The target is the lactose/cellobiose-specific IIB subunit of a bacterial phosphotransferase system.

Target sequence: MKKILVACGTGMATSTMISEKIKGILEEKGIDCVINQCILSEIASNASNVDLIVTSMRVDEEYNAPVLLGTAFLTGINEEEATEKLLEILS

Starting nanobody, numbered sequentially along the chain: QVQLQESGGGVVGPGGSLRLACAFSGRTSSIRFVAWFRQTPGEERDFVAAILWSKGITSYGDFVEGRFTITRDNAKNTVNLQMNFLKPEDTADYYCAAELKGDYGNFYKYWGQGTQVTVSS

Predicted complex (target, then binder):
């Protein structure tokens, strides 16, 4: 069971769309996951025991888990690269 | 397979409005995401808006600034982009694109041919 935190700075609708895209990718690959959402300022308090943090915008902070910029999962721009990185981290 | 066709482009003055439509045909029950992109010659394509078909949840590119609205019409198998308060920098070819269930991890696979929007004084 992989634990993913999706964090947004613009609104929960964007993070929900990113979450749905990631969930679909992982389901197709047979990777079980739990996805939780938070706002960017709450990452540190929500990042305990997560396998991946996906953000809707760039963050400079380092956390206990890898950080992936998730805008590609919404826009399709560089989606292939982002998907490869997603799967590399979670495999 | 799904086929997409845009319509509604044209020429307007600054501050004007246009309503673009994207009509789907073929395997439309498999649509998961629909998006609008725009592109000017020699530049990378820009993300304009997206909608999650099943839930109607939407997201927009930052440059939209509340001026555009993406909507779906399940009965007509269309997605519309209402564009208000148009600026000269909105001049571009506008494309709709779709991602189907089971195509996750790929780019938007299905694209329309584009419709030109020109905003000129």
């Amino acid at each position: 069971m992989k634990k993913i935190l999706v964090a947004c700075g613009t609104g929960m609708a964007t993070s929900t769309m990113i979450s749905e895209k990631i969930k679909g990718i992982l389901e197709e690959k047979g990777i079980d996951c739990v996805i939780n959402q938070c706002i960017l300022s709450e990452i540190a308090s929500n990042a305990s025991n997560v396998d991946l943090i996906v953000t809707s915008m760039r963050v400079d902070e380092e956390y206990n888990a890898p950080v992936l910029l998730g805008t590609a999962f919404l826009t399709g721009i560089n989606e292939e690269e982002a998907t490869e990185k997603l799967l590399e981290i979670l495999s | 397979q799904v086929q997409l066709q845009e319509s509604g482009g044209g020429v307007v003055g600054p501050g004007g409005s246009l309503r673009l439509a994207c009509a789907f045909s073929g395997r439309t029950s498999s649509i998961r995401f629909v998006a609008w992109f725009r592109q000017t010659p020699g530049e990378e394509r820009d993300f304009v808006a997206a909608i999650l078909w099943s839930k109607g949840i939407t997201s927009y590119g930052d440059f939209v600034e509340g001026r555009f609205t993406i909507t779906r019409d399940n009965a007509k198998n269309t997605v519309n982009l209402q564009m208000n308060f148009l600026k000269p920098e909105d001049t571009a070819d506008y494309y709709c694109a779709a991602e189907l269930k089971g195509d996750y991890g790929n780019f938007y696979k299905y694209w329309g041919q584009g419709t030109q929007v020109t905003v000129s004084s």

All structures and outcomes here are computed predictions, and none has been checked by experiment.

Is predicted binding preserved, improved or reduced following Y108I in the binder's CDR3? It is greatly reduced. Y108 rests against target G76, whereas with isoleucine the model finds no reliable bound arrangement. A flat ring may suit the exposed backbone of a loop glycine better than a branched side chain does. The starting design stays.

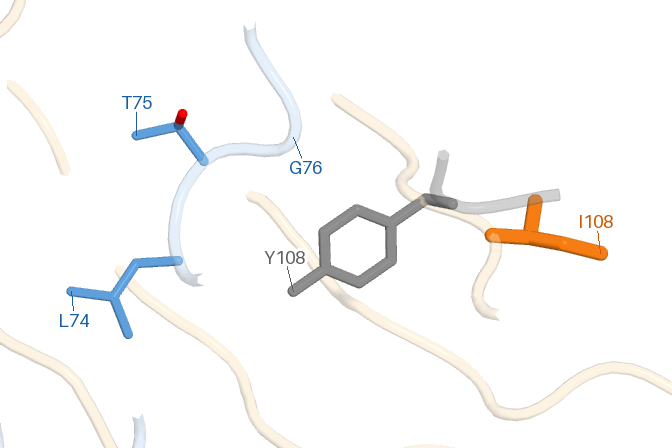
Y108I near target L74, T75 and G76, with the old side chain in gray, the new one in orange and target residues in blue. Throughout, dashed lines are the polar contacts of just the one model drawn; only those that persist from model to model count as bonds in the text.

Does Y108L disrupt the binder's modelled association with the target? Yes, association is weakened. Leucine also leaves the binder's placement uncertain, which suggests that hydrophobicity alone cannot replace tyrosine beside target G76. Y108 is retained.

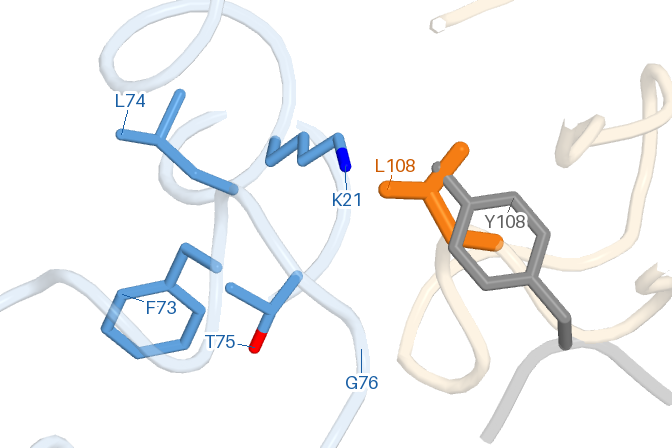
Y108L near target K21, F73, L74, T75 and G76.

Can the CDR3 variant G105R out-bind the best design so far? No, it is predicted to tie. G105 only grazes target I25, E79, E80 and T83, and the arginine only grazes E79. Despite the nearby acidic residues, no salt bridge forms, and the replacement is dropped.

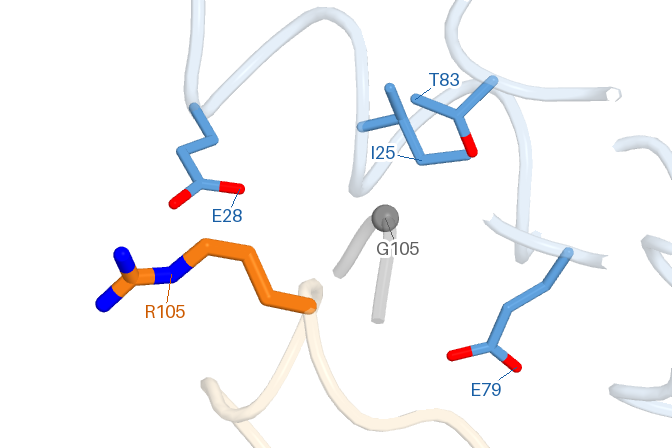
G105R near target I25, E28, E79 and T83.

If the budget covers only variants that improve binding, does F107Y in CDR3 qualify? It doesn't; predicted binding is flat. F107 lies against target G76 and E79, while tyrosine makes only glancing contact with E79. Binder R32 also loses its hydrogen bond to the backbone of target E20. Neither loss seems to matter much here.

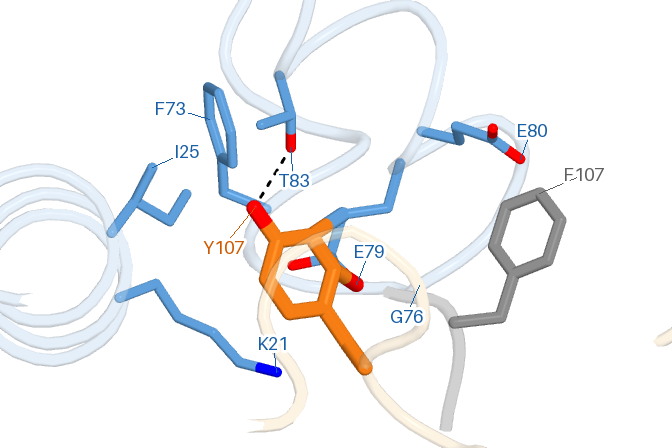
F107Y near target K21, G76, E79 and E80.

Does F107T bring about stronger binding than that of the best design so far? No, computed binding is about equal. Threonine gives up the ring's packing but meets target K21 and hydrogen-bonds to E79 through both backbone and side chain. Binder Y108 also gains contact with target T75. The new contacts may simply offset the old, and the starting design remains.

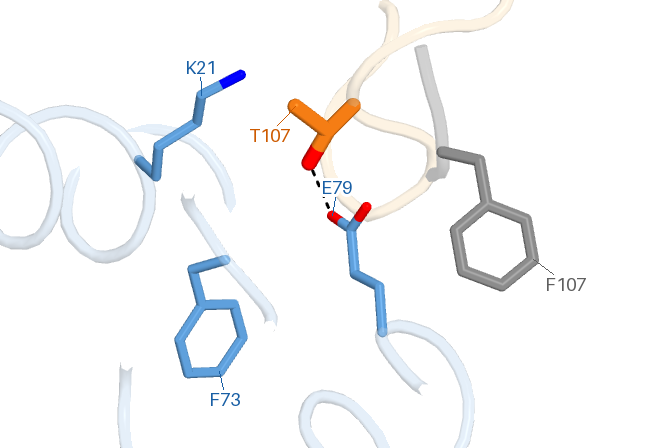
F107T near target K21, F73 and E79, with the old binder laid onto the new pose.

Does I51L/F107Y hurt or help binding? Neither, according to the prediction. In CDR2, position 51 only brushes target M17 with either side chain. Y107 this time lies against target E79 and E80 and hydrogen-bonds to the E80 backbone. Position 107 appears to tolerate several arrangements, and neither replacement is kept.

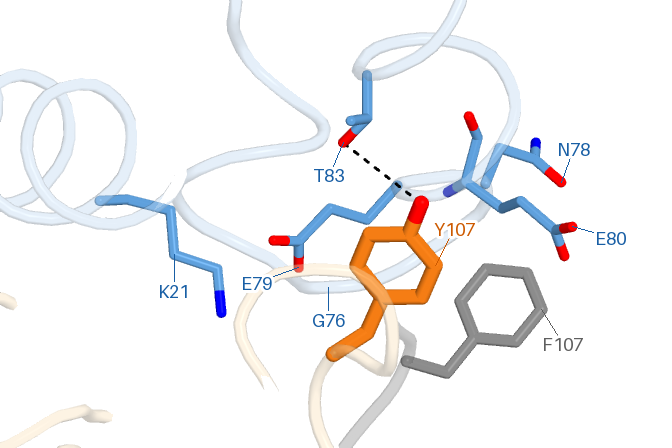
F107Y, from the I51L/F107Y candidate, near target G76, E79 and E80.

Following R32F/F107T, is predicted binding preserved, improved or reduced? It is greatly improved. In CDR1, R32 trades its salt bridge and backbone hydrogen bond with target E20 for a phenyl ring lying on E20 and K21, whose side chains offer nonpolar stems. T107 sits against target G76. Binder F33, L52 and S59 gain packing on target L74, M17 and T14, respectively, suggesting a snugger fit overall.

Since F107T alone changes little, R32F may be the larger contributor, but it is never tried alone and the two could cooperate. The pair is carried forward in the new best design so far.

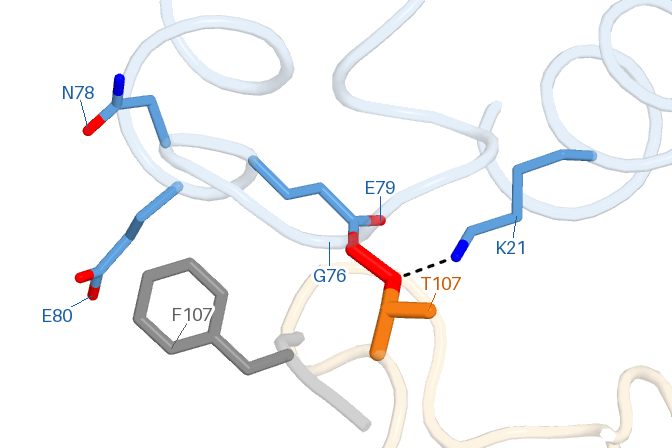
F107T, from the R32F/F107T candidate, near target K21, G76 and E79.

Does G102Y in CDR3 disrupt association with the target? No, modelled association is essentially unaffected. Glycine and tyrosine alike hardly reach target E28, although binder Y104 gains contact with it. The added ring seems too peripheral to contribute and is not kept.

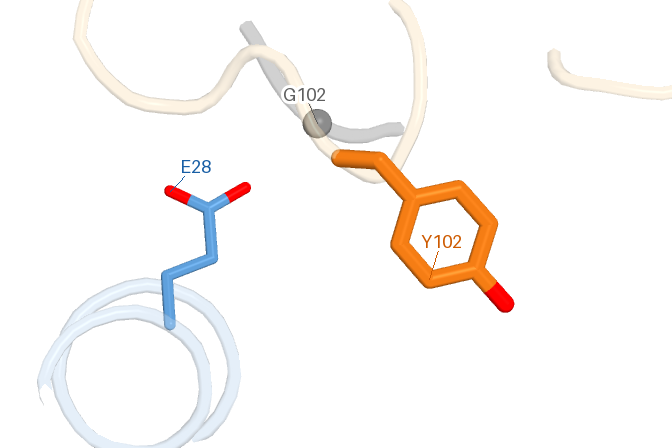
G102Y near target E28.

Can the CDR2 variant T58P out-bind the best design so far? No, its predicted binding falls short. Both residues only skim target A13 and M17, so the contacts do not explain the loss. Proline lacks a backbone NH and may disturb the strand carrying binder I57 and S59. T58 stays.

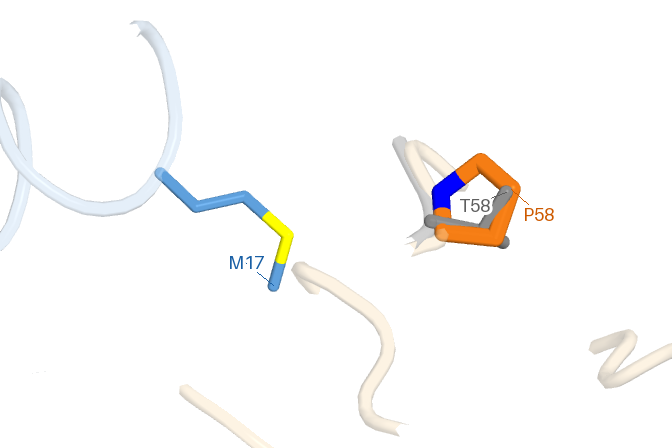
T58P near target M17.

With room only for candidates that bind better, does A50S/I57R in CDR2 qualify? It doesn't; predicted binding drops sharply. A50 sits at the fringe of target M17 and L74, and I57 nestles against A13, T16 and M17. The variant has no dependable modelled position on the target. Both replacements add polarity at a largely nonpolar patch, a plausible cause, though their effects cannot be separated. Both are discarded.

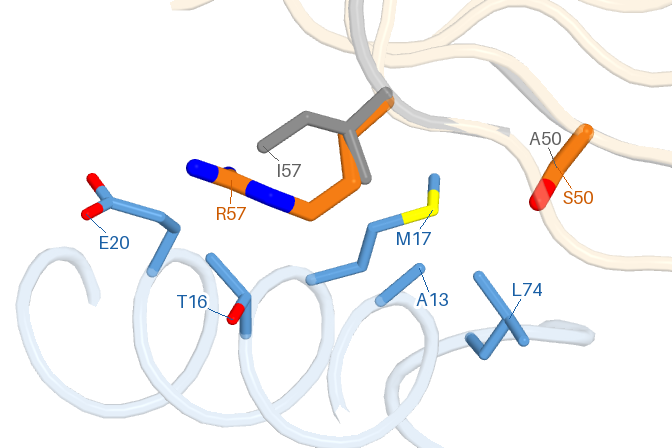
A50S/I57R near target A13, T16, M17 and L74, with the variant laid onto the earlier design's pose.

Does E99Y in CDR3 give stronger binding than the best design so far? Yes, stronger binding is predicted. E99 touches target K21 and forms a salt bridge with it. Tyrosine gives up the charge pairing but packs against both K21 and E79 and hydrogen-bonds to E79. Binder S59 gains contact with target L74, and binder T107 gains a hydrogen bond to the G76 backbone. A ring with a polar tip seems to span this site better than a carboxylate, and E99Y is carried forward.

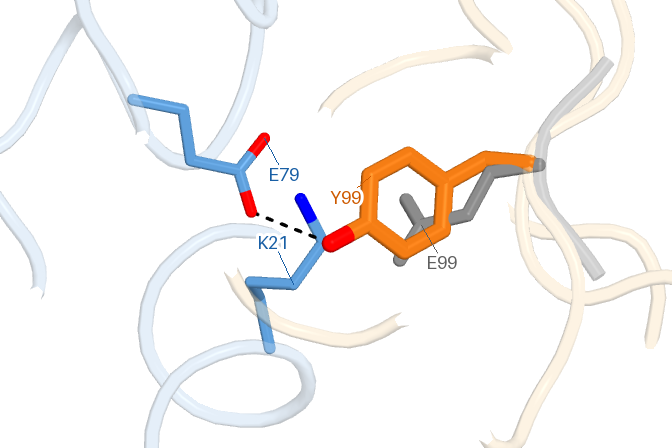
E99Y near target K21 and E79.

Does V34M in CDR1 hurt or help binding? It helps, in the model. Neither valine nor methionine makes lasting contact with the target, so direct contacts cannot account for the gain. This position usually points into the nanobody core, where methionine might better support the neighbouring F32 and F33. V34M joins the best design so far.

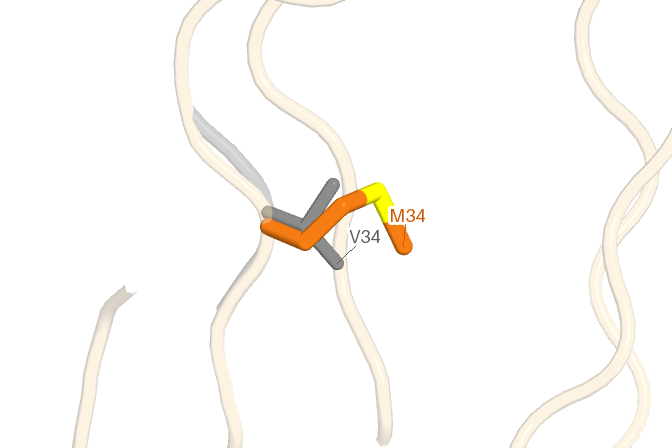
V34M, with no target residue close enough to be drawn.

Is predicted binding preserved, improved or reduced when G105R is made in this design? It is greatly reduced. The G105 backbone now hydrogen-bonds to target E79, and arginine loses that bond while bringing its positive charge close to target K29. Binder T107 gains contact with E79 but loses its bond to the G76 backbone, and binder F33 and Y104 come away from target K21. A replacement tolerated earlier probably becomes costly once the loop fits more closely. G105 stays.

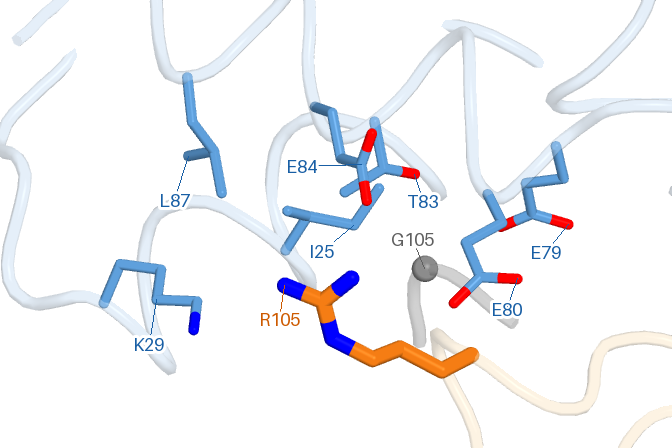
G105R near target I25, K29, E79 and T83.

Does F33V in CDR1 disrupt association with the target? Yes, modelled association is severely disrupted. F33 spans target M17, K21 and L74, whereas valine reaches only M17. Target K21 also loses a hydrogen bond from binder Y99 and packing from Y104, and binder S59 no longer packs against target T14. The smaller residue likely leaves a gap, and F33 is retained.

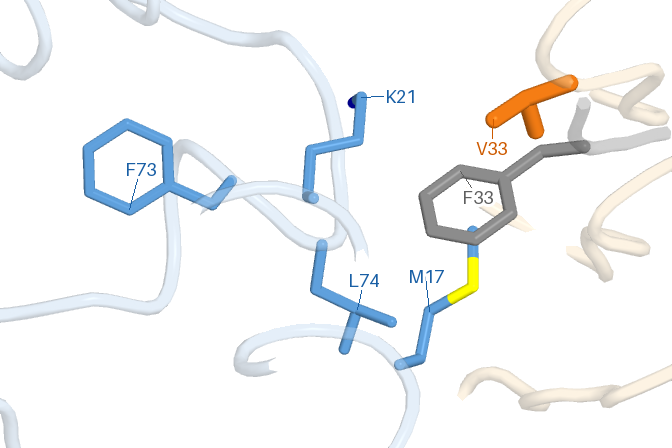
F33V near target M17, K21, F73 and L74.

Can the F33L variant out-bind the best design so far? No, it is predicted to fall far short. Leucine is larger than valine yet only grazes target M17 and K21, and the bond from binder Y99 to K21 again disappears. Together, the two candidates suggest that this site needs the breadth of an aromatic ring.

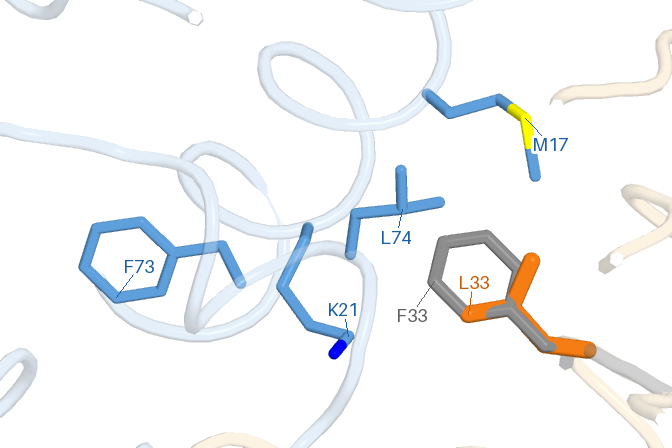
F33L near target M17, K21, F73 and L74.

If only gains in binding earn a place, does Y104N in CDR3 qualify? It doesn't; computed binding goes down steeply. Y104 covers target K21, G24 and I25 along a helix, while asparagine merely brushes E28. Binder F33 loses contact with K21, and binder G105 loses its bond to target E79. A short polar side chain apparently cannot cover this surface or hold the loop in place, so Y104 stays.

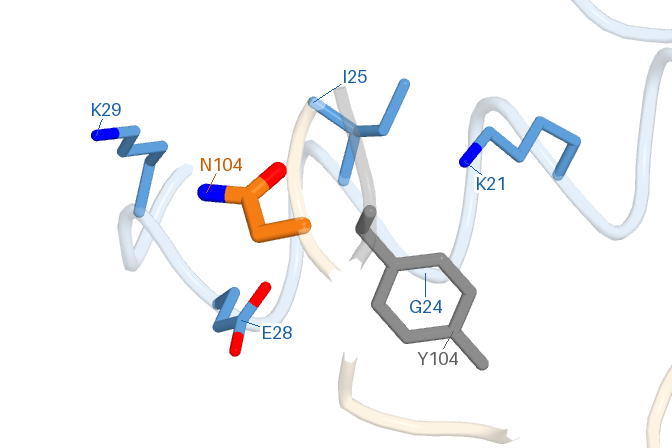
Y104N near target K21, G24, I25 and E28.

Does Y108F bring about stronger binding than that of the best design so far? No, predicted binding weakens greatly. Phenylalanine still lies on target T75 and G76, but it lacks the hydroxyl with which Y108 now hydrogen-bonds to the L74 backbone. The bond from binder Y99 to target K21 is lost too. Taken with the isoleucine and leucine results, this suggests that the position needs the whole tyrosine, hydroxyl included.

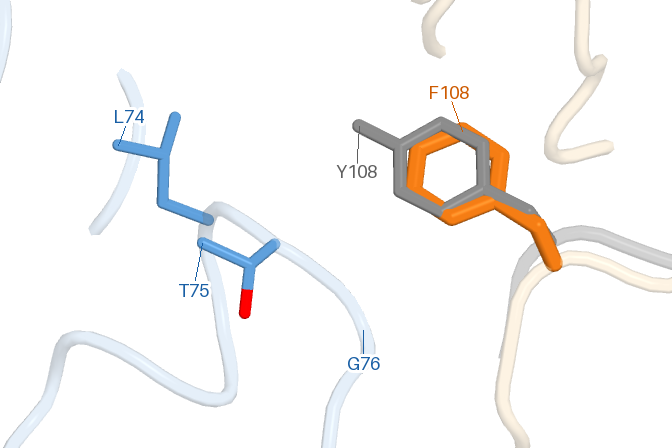
Y108F near target L74, T75 and G76.

The best design overall carries R32F/V34M/E99Y/F107T. Its interface is modelled with confidence, and it is predicted to bind far better than the start.

Final sequence: QVQLQESGGGVVGPGGSLRLACAFSGRTSSIFFMAWFRQTPGEERDFVAAILWSKGITSYGDFVEGRFTITRDNAKNTVNLQMNFLKPEDTADYYCAAYLKGDYGNTYKYWGQGTQVTVSS

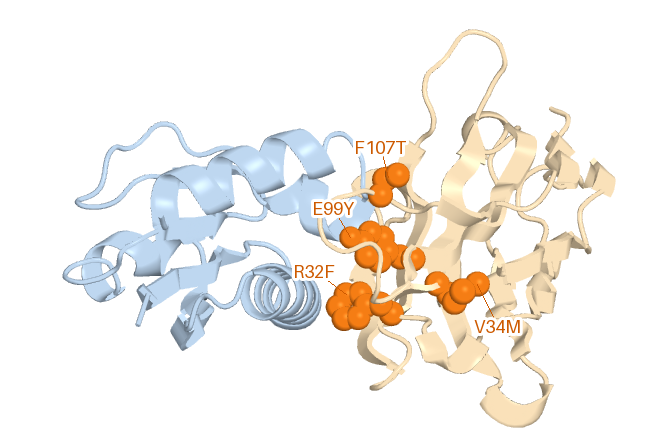
The final complex, with the target in pale blue, the binder in pale orange and side chains that differ from the start as orange spheres.

Against this target, the predictions favor aromatic rings gathered around target K21. Binder F32 covers E20 and K21, F33 spans M17, K21 and L74, Y104 lies along K21, G24 and I25, and Y99 hydrogen-bonds to both K21 and E79. Charged target residues need not always have charged partners, although binder K55 keeps its salt bridge with E20.

Along the target stretch from L74 to E79, the predictions favor packing combined with hydrogen bonds: binder Y108 to the L74 backbone, T107 to the G76 backbone, and the G105 backbone to E79. Framework F47 adds packing on L74 and T75. Around target M17, binder L52 and I57 supply nonpolar contact while S59 hydrogen-bonds to target T14, and methionine at binder position 34 appears to help indirectly.

The predictions argue against smaller side chains at binder position 33, asparagine at 104, loss of the tyrosine at 108, proline at 58, the polar A50S/I57R pair, and arginine at 105 once CDR3 sits close to the target.